Interviewer: The starting design is an antibody Fv against a DUF1428 family protein from Nitrososphaerota.

The Fv: VH: QVQLVQSGAEVKKPGASVKVSCKAFGYNTFFTYAHWVRQAPGQGLEWVGWIIYSNGNTRYAQKFQGRVTMTRDTSISTAYMELSRLRSDDTAVYYCARSHVFTPIGLDSWGQGTMVTVSS VL: DIQMTQSPSSVSASVGDRVTIACQASQYISEYLNWYQQRPGKAPQLLIYAASNLWSGVPSRFSGSGSGTDFTLTINSLQPEDFATYYCQQSYSSRWTFGGGTKLEIK

The target: MAMNKSDATEMEKETGSQIQLIVGRVPKKNHDAALQIYKQSSDLFRKYGLLRSKLFQLNNTKTYDDMDLTNIANTVSASQDEEVWVELQYYRDRKHLDEVRAKCGDDENMGRLYKQSLDLLTPGSSFIFGEFDRLSV

Folding the sequences together gives this model.
């Protein structure tokens, strides 16, 4: 039985053509608190149209210098008492990402959630981010 | 309703300073810029600079560097522009306007403008 | 600073006409180009952001195109309320700049 076109259209709406990557250094002691702030932030973004968010933690810090490979933990300067988290946010397109981000920024809760996030990070650390177009394959 | 309300008209002598205020209503200012854009009578728009509400960082147009200071008071959602050593060609309407941090969306809300007249 | 050159500086047109306004940047600005409309005695209003994205509430007769250094605003089927001054503006640099403006007058 062939998949009906309505189902395929819904899956395309869920993945979109634009992502935002966010990489953060989270102190191990703050794992649970940071996860709660992530859940609240993700809910806020979804309120304004975020299609999907996926959150991952780096599982090891091994470097393969003999193959000229490094590890992302070195690149972001993470210490042994920190975790490296990656969030992927999915948007329909660049315009959708820009408009969702603006609406979230205007929301009265976004400032509070941001400040709470900063309190849970190593002082002076920052998030690393990038915005990516889906490549045709 | 998003709104920017500016302080009233000013008349100044050459050499004086002026400070214009811009109060924001209807949105959280934390992740926004406040911009200042001026327009001399019969002339085009000229960008003066911006300030970020969340951290107070500023950037000024090269021609105003050293004469303009932008500040904000986050507790009352108000941005300020102070222009010093005024001269007659600073006579203009000064607009505040907002943009969003992290988006290419431009100046999507503007104040009503403040006329600053510099005459001897 | 990045210089923005608009052409023409003024244009006379009739209701129903199609008008095209050009904007050129002195250096590469990707797609970080905005368009504004200013009616006499009023503050400017955003029309288009990121070269081609129509702002909320702006009629579909307005469109923008371009990338890099050369950009165009097109107004199809002019209406009486479209007689105003139009400005382009780049946000690629941290120091923003406006074009000199194009005054659109009724013929």

How does it sit?

Designer: Mostly against helices, between target Arg94 and Lys115, numbering each chain sequentially. Heavy-chain CDR-H1 covers target Gly105 to Lys115, CDR-H3 lies along Asp98 to Asp106, and the light chain meets Arg94, Lys95 and Glu99. These structures and every shift in binding are computed, not measured.

Interviewer: Light-chain Tyr49, in the framework, hydrogen-bonds to target Glu99. What does p.Tyr49Lys do?

Designer: It underperforms badly in silico, so tyrosine stays. The mutant cannot be placed reliably on the target, leaving no contacts to explain why.

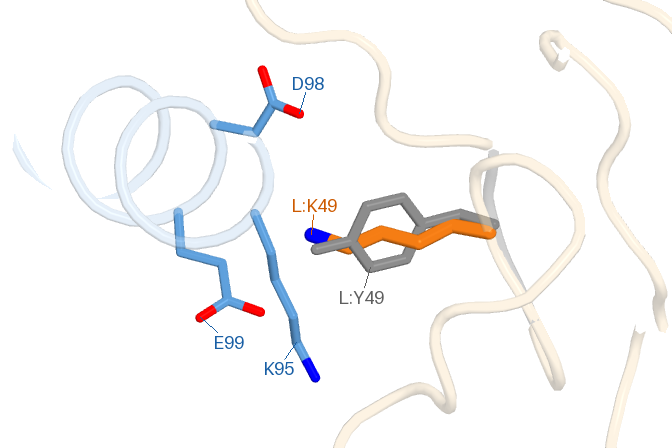
Light-chain p.Tyr49Lys overlaid on the earlier pose, with the old side chain gray, the new orange, and target Lys95, Asp98 and Glu99 blue. Throughout, dashed lines are the polar contacts of just the one model drawn; the text goes by what most predictions agree on, which may be fewer bonds.

Interviewer: And heavy-chain p.Asn28Ser? This CDR-H1 asparagine rests against target Asp106, their backbones hydrogen-bonded.

Designer: Serine outperforms it in silico, and this mutant becomes the working design. Both interactions persist, so the contacts don't explain the gain.

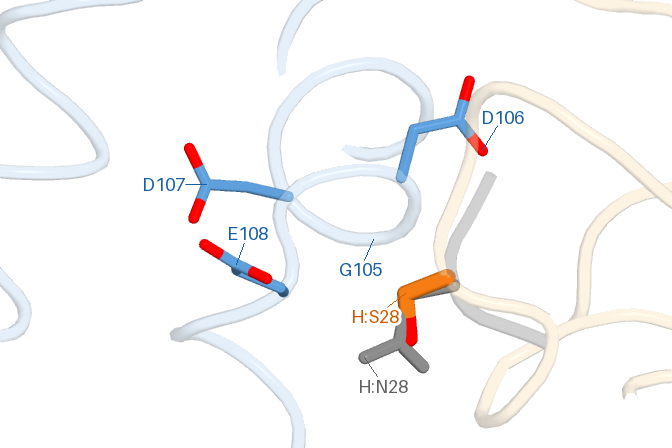
Heavy-chain p.Asn28Ser beside target Gly105 through Glu108.

Interviewer: What about heavy-chain p.Tyr33Leu with p.Pro104Arg? Tyr33 in CDR-H1 has no stable target contact, while Pro104 in CDR-H3 touches target Asp98.

Designer: The pair outperforms the working design in silico, and both are kept. Leu33 makes no lasting contact either. Arg104 lies against target Arg94 and Asp98, forming a salt bridge and a backbone hydrogen bond with Asp98. That plausibly outweighs repulsion from Arg94, though this mutant cannot separate the two changes.

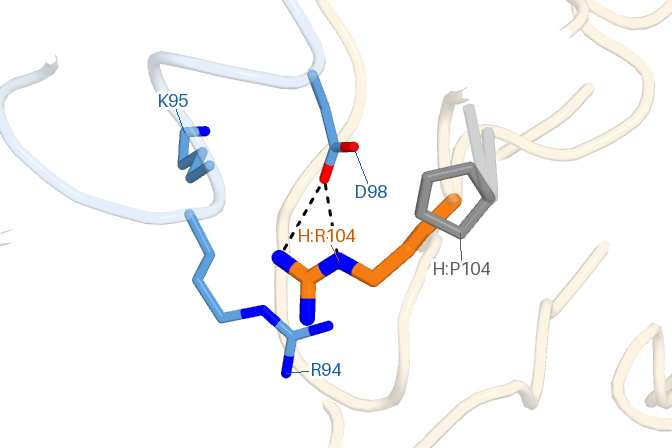
Heavy-chain p.Pro104Arg with target Arg94, Lys95 and Asp98.

Interviewer: Heavy-chain Ile105, in CDR-H3, and light-chain Tyr49 now both touch target Asp98. Suppose they take p.Ile105Leu and p.Tyr49Arg?

Designer: That mutant underperforms by a wide margin in silico and is dropped. Leu105 still meets target Asp98, and Arg49 gains a salt bridge to Glu99. Both mutants with a positive residue at light-chain 49 fare badly, suggesting tyrosine fits better, but the leucine may contribute here.

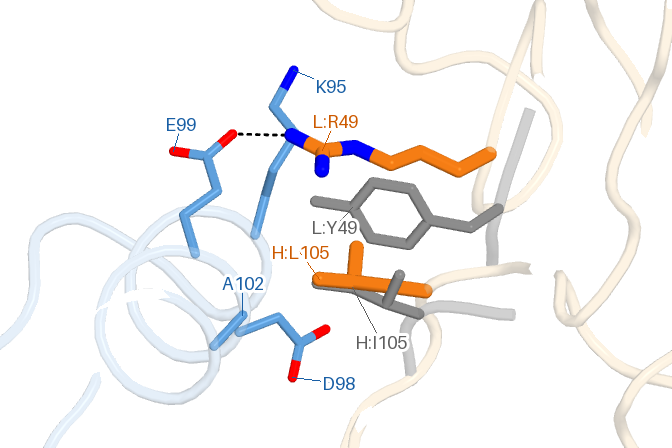
Heavy-chain p.Ile105Leu and light-chain p.Tyr49Arg with target Lys95, Asp98, Glu99 and Ala102.

Interviewer: Heavy-chain Arg104 pairs with target Asp98 but sits near positive Arg94. How does p.Arg104Tyr fare?

Designer: It underperforms in silico, so arginine remains. Tyrosine touches only target Arg94, and light-chain Glu31 loses its salt bridge to that residue. Engaging Asp98 seems worth more than relieving the repulsion.

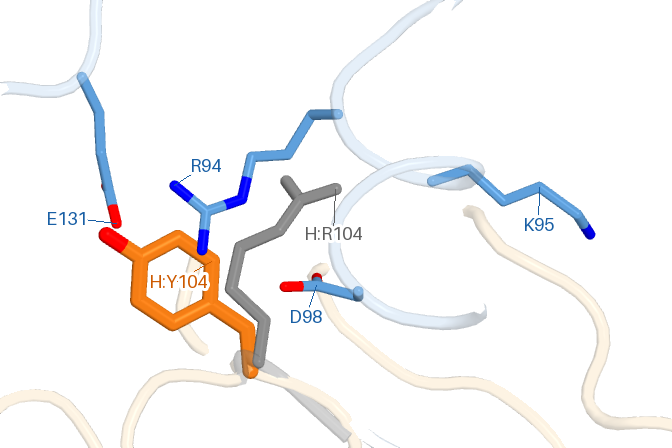
Heavy-chain p.Arg104Tyr with target Arg94, Lys95, Asp98 and Glu131.

Interviewer: Heavy-chain Arg98, in CDR-H3, forms a salt bridge with target Asp106. What happens with p.Arg98Gln?

Designer: In silico, the mutant underperforms and is set aside. The shorter, neutral glutamine has no steady hold on the target. Heavy-chain His100 picks up a hydrogen bond to Asp106, apparently too little to replace the charge pair.

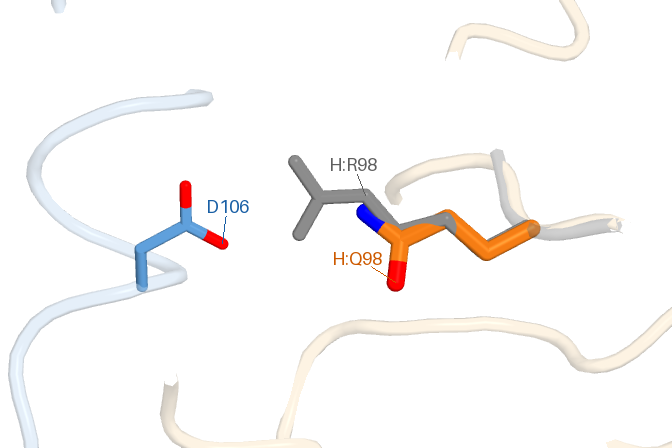
Heavy-chain p.Arg98Gln with target Asp106.

Interviewer: And heavy-chain p.Ser28Leu? Serine has its backbone bond to target Asp106 and here also touches Glu108.

Designer: Leucine underperforms in silico, so serine stays. Both contacts disappear, while heavy-chain Thr29 engages target Gly105 and Asp106. Perhaps a branched, hydrophobic side chain suits this acidic stretch poorly and shifts the loop.

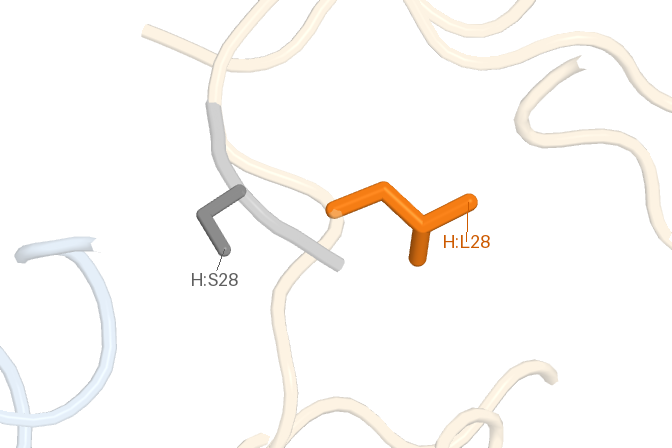
Heavy-chain p.Ser28Leu, with the earlier binder overlaid on the new pose and no target residue near enough to draw.

Interviewer: Take heavy-chain p.Arg98Gly with light-chain p.Leu54Ile. Arg98 bridges to target Asp106, and Leu54, in CDR-L2, only grazes target Lys95.

Designer: Together they underperform in silico, and neither is kept. Ile54 still just brushes Lys95, Gly98 loses the bridge, and heavy-chain Thr103 leaves target Arg101 and Ala102. The missing bridge is the likely cause, as with glutamine, although the changes aren't separated.

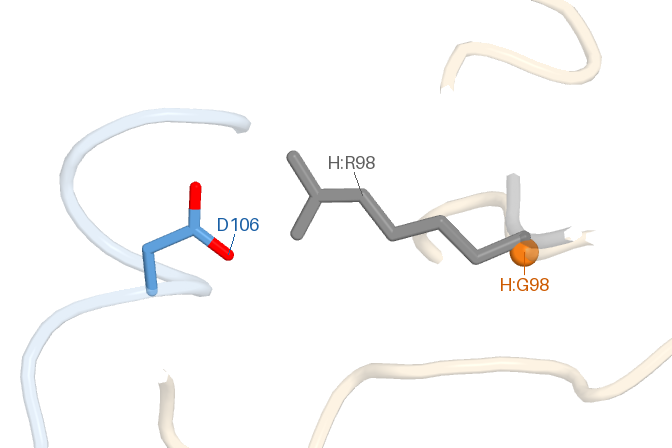
Heavy-chain p.Arg98Gly with target Asp106.

Interviewer: How about heavy-chain p.Tyr27Phe with light-chain p.Tyr32Arg? Tyr27, in CDR-H1, leans on target Asp106, while Tyr32, in CDR-L1, hardly reaches target Arg94.

Designer: This mutant outperforms in silico and becomes the working design. Phe27 keeps the Asp106 contact without a hydroxyl, Arg32 has no consistent target partner, and heavy-chain Phe31 adds target Gly111. CDR-H1 may sit more snugly, but neither change can take sole credit.

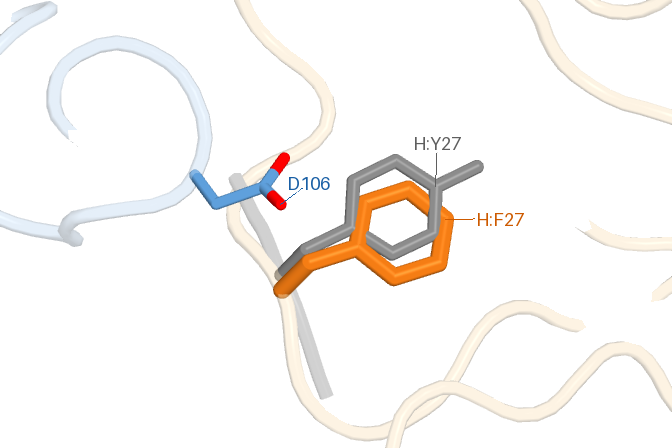
Heavy-chain p.Tyr27Phe with target Asp106.

Interviewer: Heavy-chain Ser28 and Phe102, the latter in CDR-H3, make backbone hydrogen bonds to target Asp106 and Arg101, respectively. What of p.Ser28Glu plus p.Phe102Tyr?

Designer: The combination underperforms in silico and is discarded. Both bonds survive, and each new residue also nestles against its partner, so the contacts offer no clear cause. Glutamate might be unwelcome near target Asp106, Asp107 and Glu108, but the tyrosine could also matter.

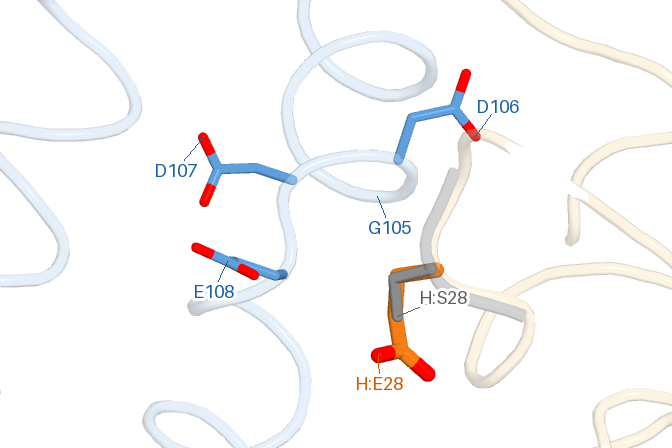
Heavy-chain p.Ser28Glu beside target Gly105 through Glu108.

Interviewer: Suppose heavy-chain p.Phe27Tyr accompanies p.Arg104Tyr? Phe27 touches target Asp106, and Arg104 engages target Arg94 and Asp98.

Designer: The mutant underperforms in silico, leaving the working design intact. Tyr27 still touches Asp106. Tyr104 meets Arg94 and keeps the backbone bond to Asp98, but cannot form the salt bridge, which probably accounts for some of the loss.

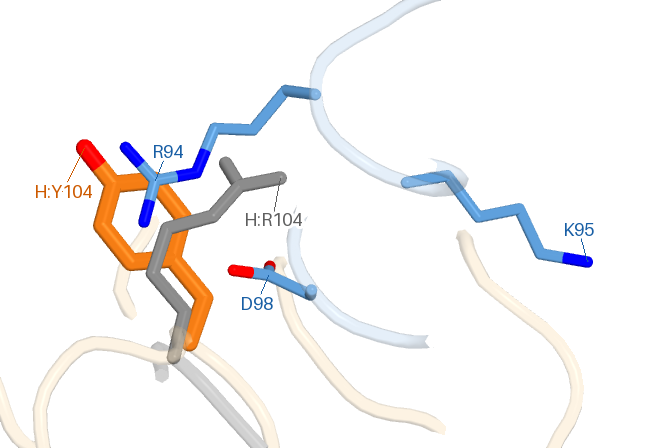
Heavy-chain p.Arg104Tyr with target Arg94, Lys95 and Asp98.

Interviewer: Heavy-chain Ser28 still bonds to the backbone of target Asp106. What does reverting it with p.Ser28Asn do?

Designer: It roughly ties in silico, and serine is retained. Asparagine keeps the bond and touches target Glu108, while heavy-chain Phe31 loses target Gly111. Serine's earlier advantage may depend on the surrounding sequence.

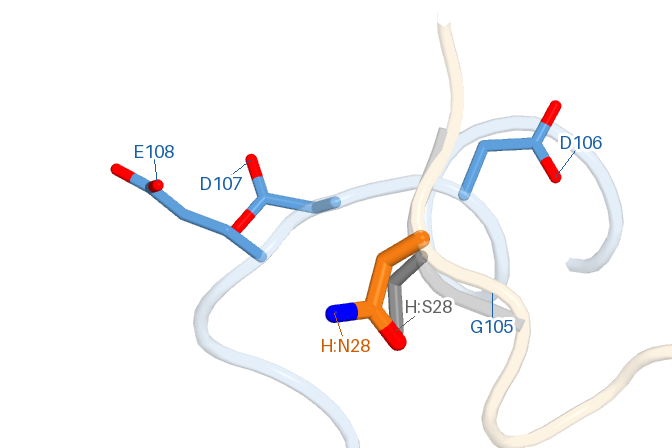
Heavy-chain p.Ser28Asn beside target Gly105 through Glu108.

Interviewer: Heavy-chain Phe31, in CDR-H1, lies across target Gly105, Met110, Gly111 and Tyr114. And with p.Phe31Ile?

Designer: Isoleucine underperforms in silico and isn't adopted. Of that patch, it reaches only Gly105. Glycines leave the helix backbone exposed, and a broad, flat ring probably covers such a surface better than a branched side chain.

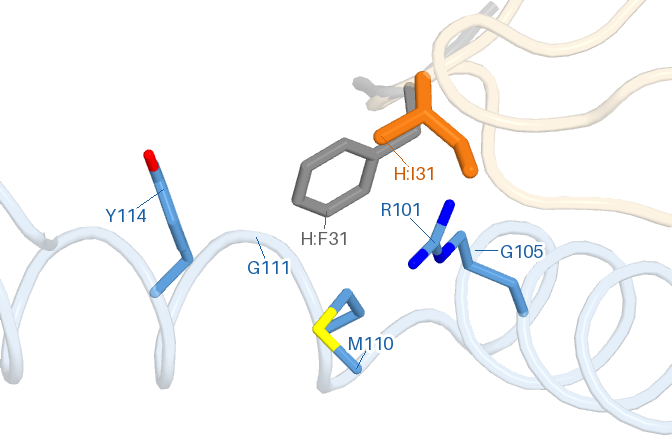
Heavy-chain p.Phe31Ile with target Arg101, Gly105, Met110, Gly111 and Tyr114.

Interviewer: How does heavy-chain p.Phe31Leu do on the same patch?

Designer: It also underperforms the working design in silico, so phenylalanine stays. Leucine holds only target Tyr114, which heavy-chain Phe30 now loses. Hydrophobicity alone seems insufficient, since neither aliphatic residue spans the patch.

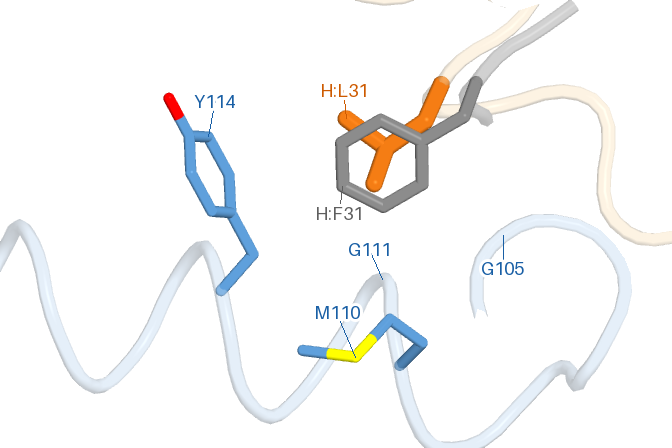
Heavy-chain p.Phe31Leu with target Gly105, Met110, Gly111 and Tyr114.

Interviewer: What about heavy-chain p.Phe30Tyr with p.Arg104Tyr? Phe30, in CDR-H1, rests on target Gly111, Tyr114 and Lys115, and Arg104 bridges to target Asp98 beside Arg94.

Designer: In silico the pair underperforms, and neither is carried forward. Tyr30 preserves the ring's contacts. Tyr104 again touches Arg94 and keeps the backbone bond without the salt bridge. Since p.Arg104Tyr underperforms alone, it is the likelier cause, and the effect of Tyr30 remains unknown.

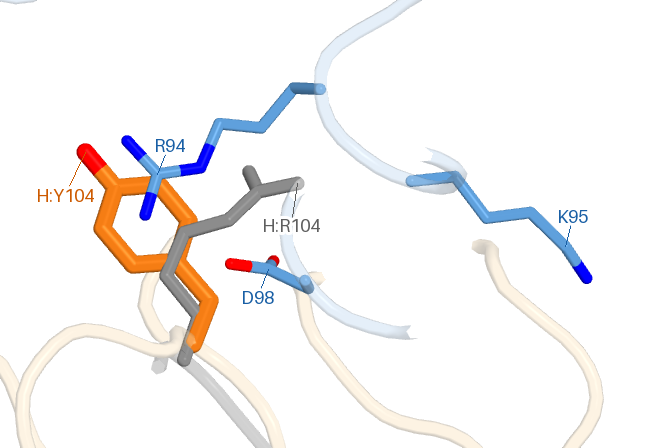
Heavy-chain p.Arg104Tyr with target Arg94, Lys95 and Asp98.

Interviewer: Which design comes out best overall?

Designer: The one with heavy-chain p.Tyr27Phe, p.Asn28Ser, p.Tyr33Leu and p.Pro104Arg, plus light-chain p.Tyr32Arg. It far outperforms the start in silico, with a confidently predicted interface.

Its sequence: VH: QVQLVQSGAEVKKPGASVKVSCKAFGFSTFFTLAHWVRQAPGQGLEWVGWIIYSNGNTRYAQKFQGRVTMTRDTSISTAYMELSRLRSDDTAVYYCARSHVFTRIGLDSWGQGTMVTVSS VL: DIQMTQSPSSVSASVGDRVTIACQASQYISERLNWYQQRPGKAPQLLIYAASNLWSGVPSRFSGSGSGTDFTLTINSLQPEDFATYYCQQSYSSRWTFGGGTKLEIK

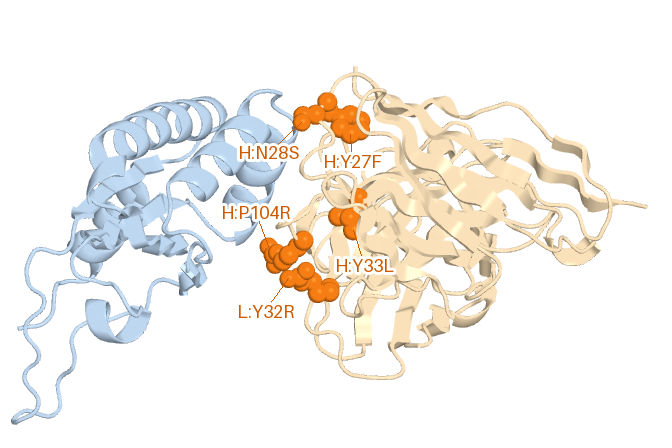
The final complex, with the target pale blue, the binder pale orange, and side chains differing from the start as orange spheres.

Interviewer: So what does this target want from a binder?

Designer: The predictions favor arginines at heavy-chain 98 and 104, paired with target Asp106 and Asp98, respectively. They favor phenylalanine at heavy-chain 31 across the patch from target Gly105 to Tyr114, with the ring of heavy-chain Phe30 alongside. Heavy-chain 28 does best with a small polar residue, serine or asparagine, that keeps the backbone bond to target Asp106.

They disfavor losing either arginine's salt bridge, replacing heavy-chain Phe31 with an aliphatic residue, and putting leucine, or possibly glutamate, at heavy-chain 28. Positive charge is not predicted to help everywhere, either: light-chain 49 is best left as tyrosine, despite the acidic target residues nearby.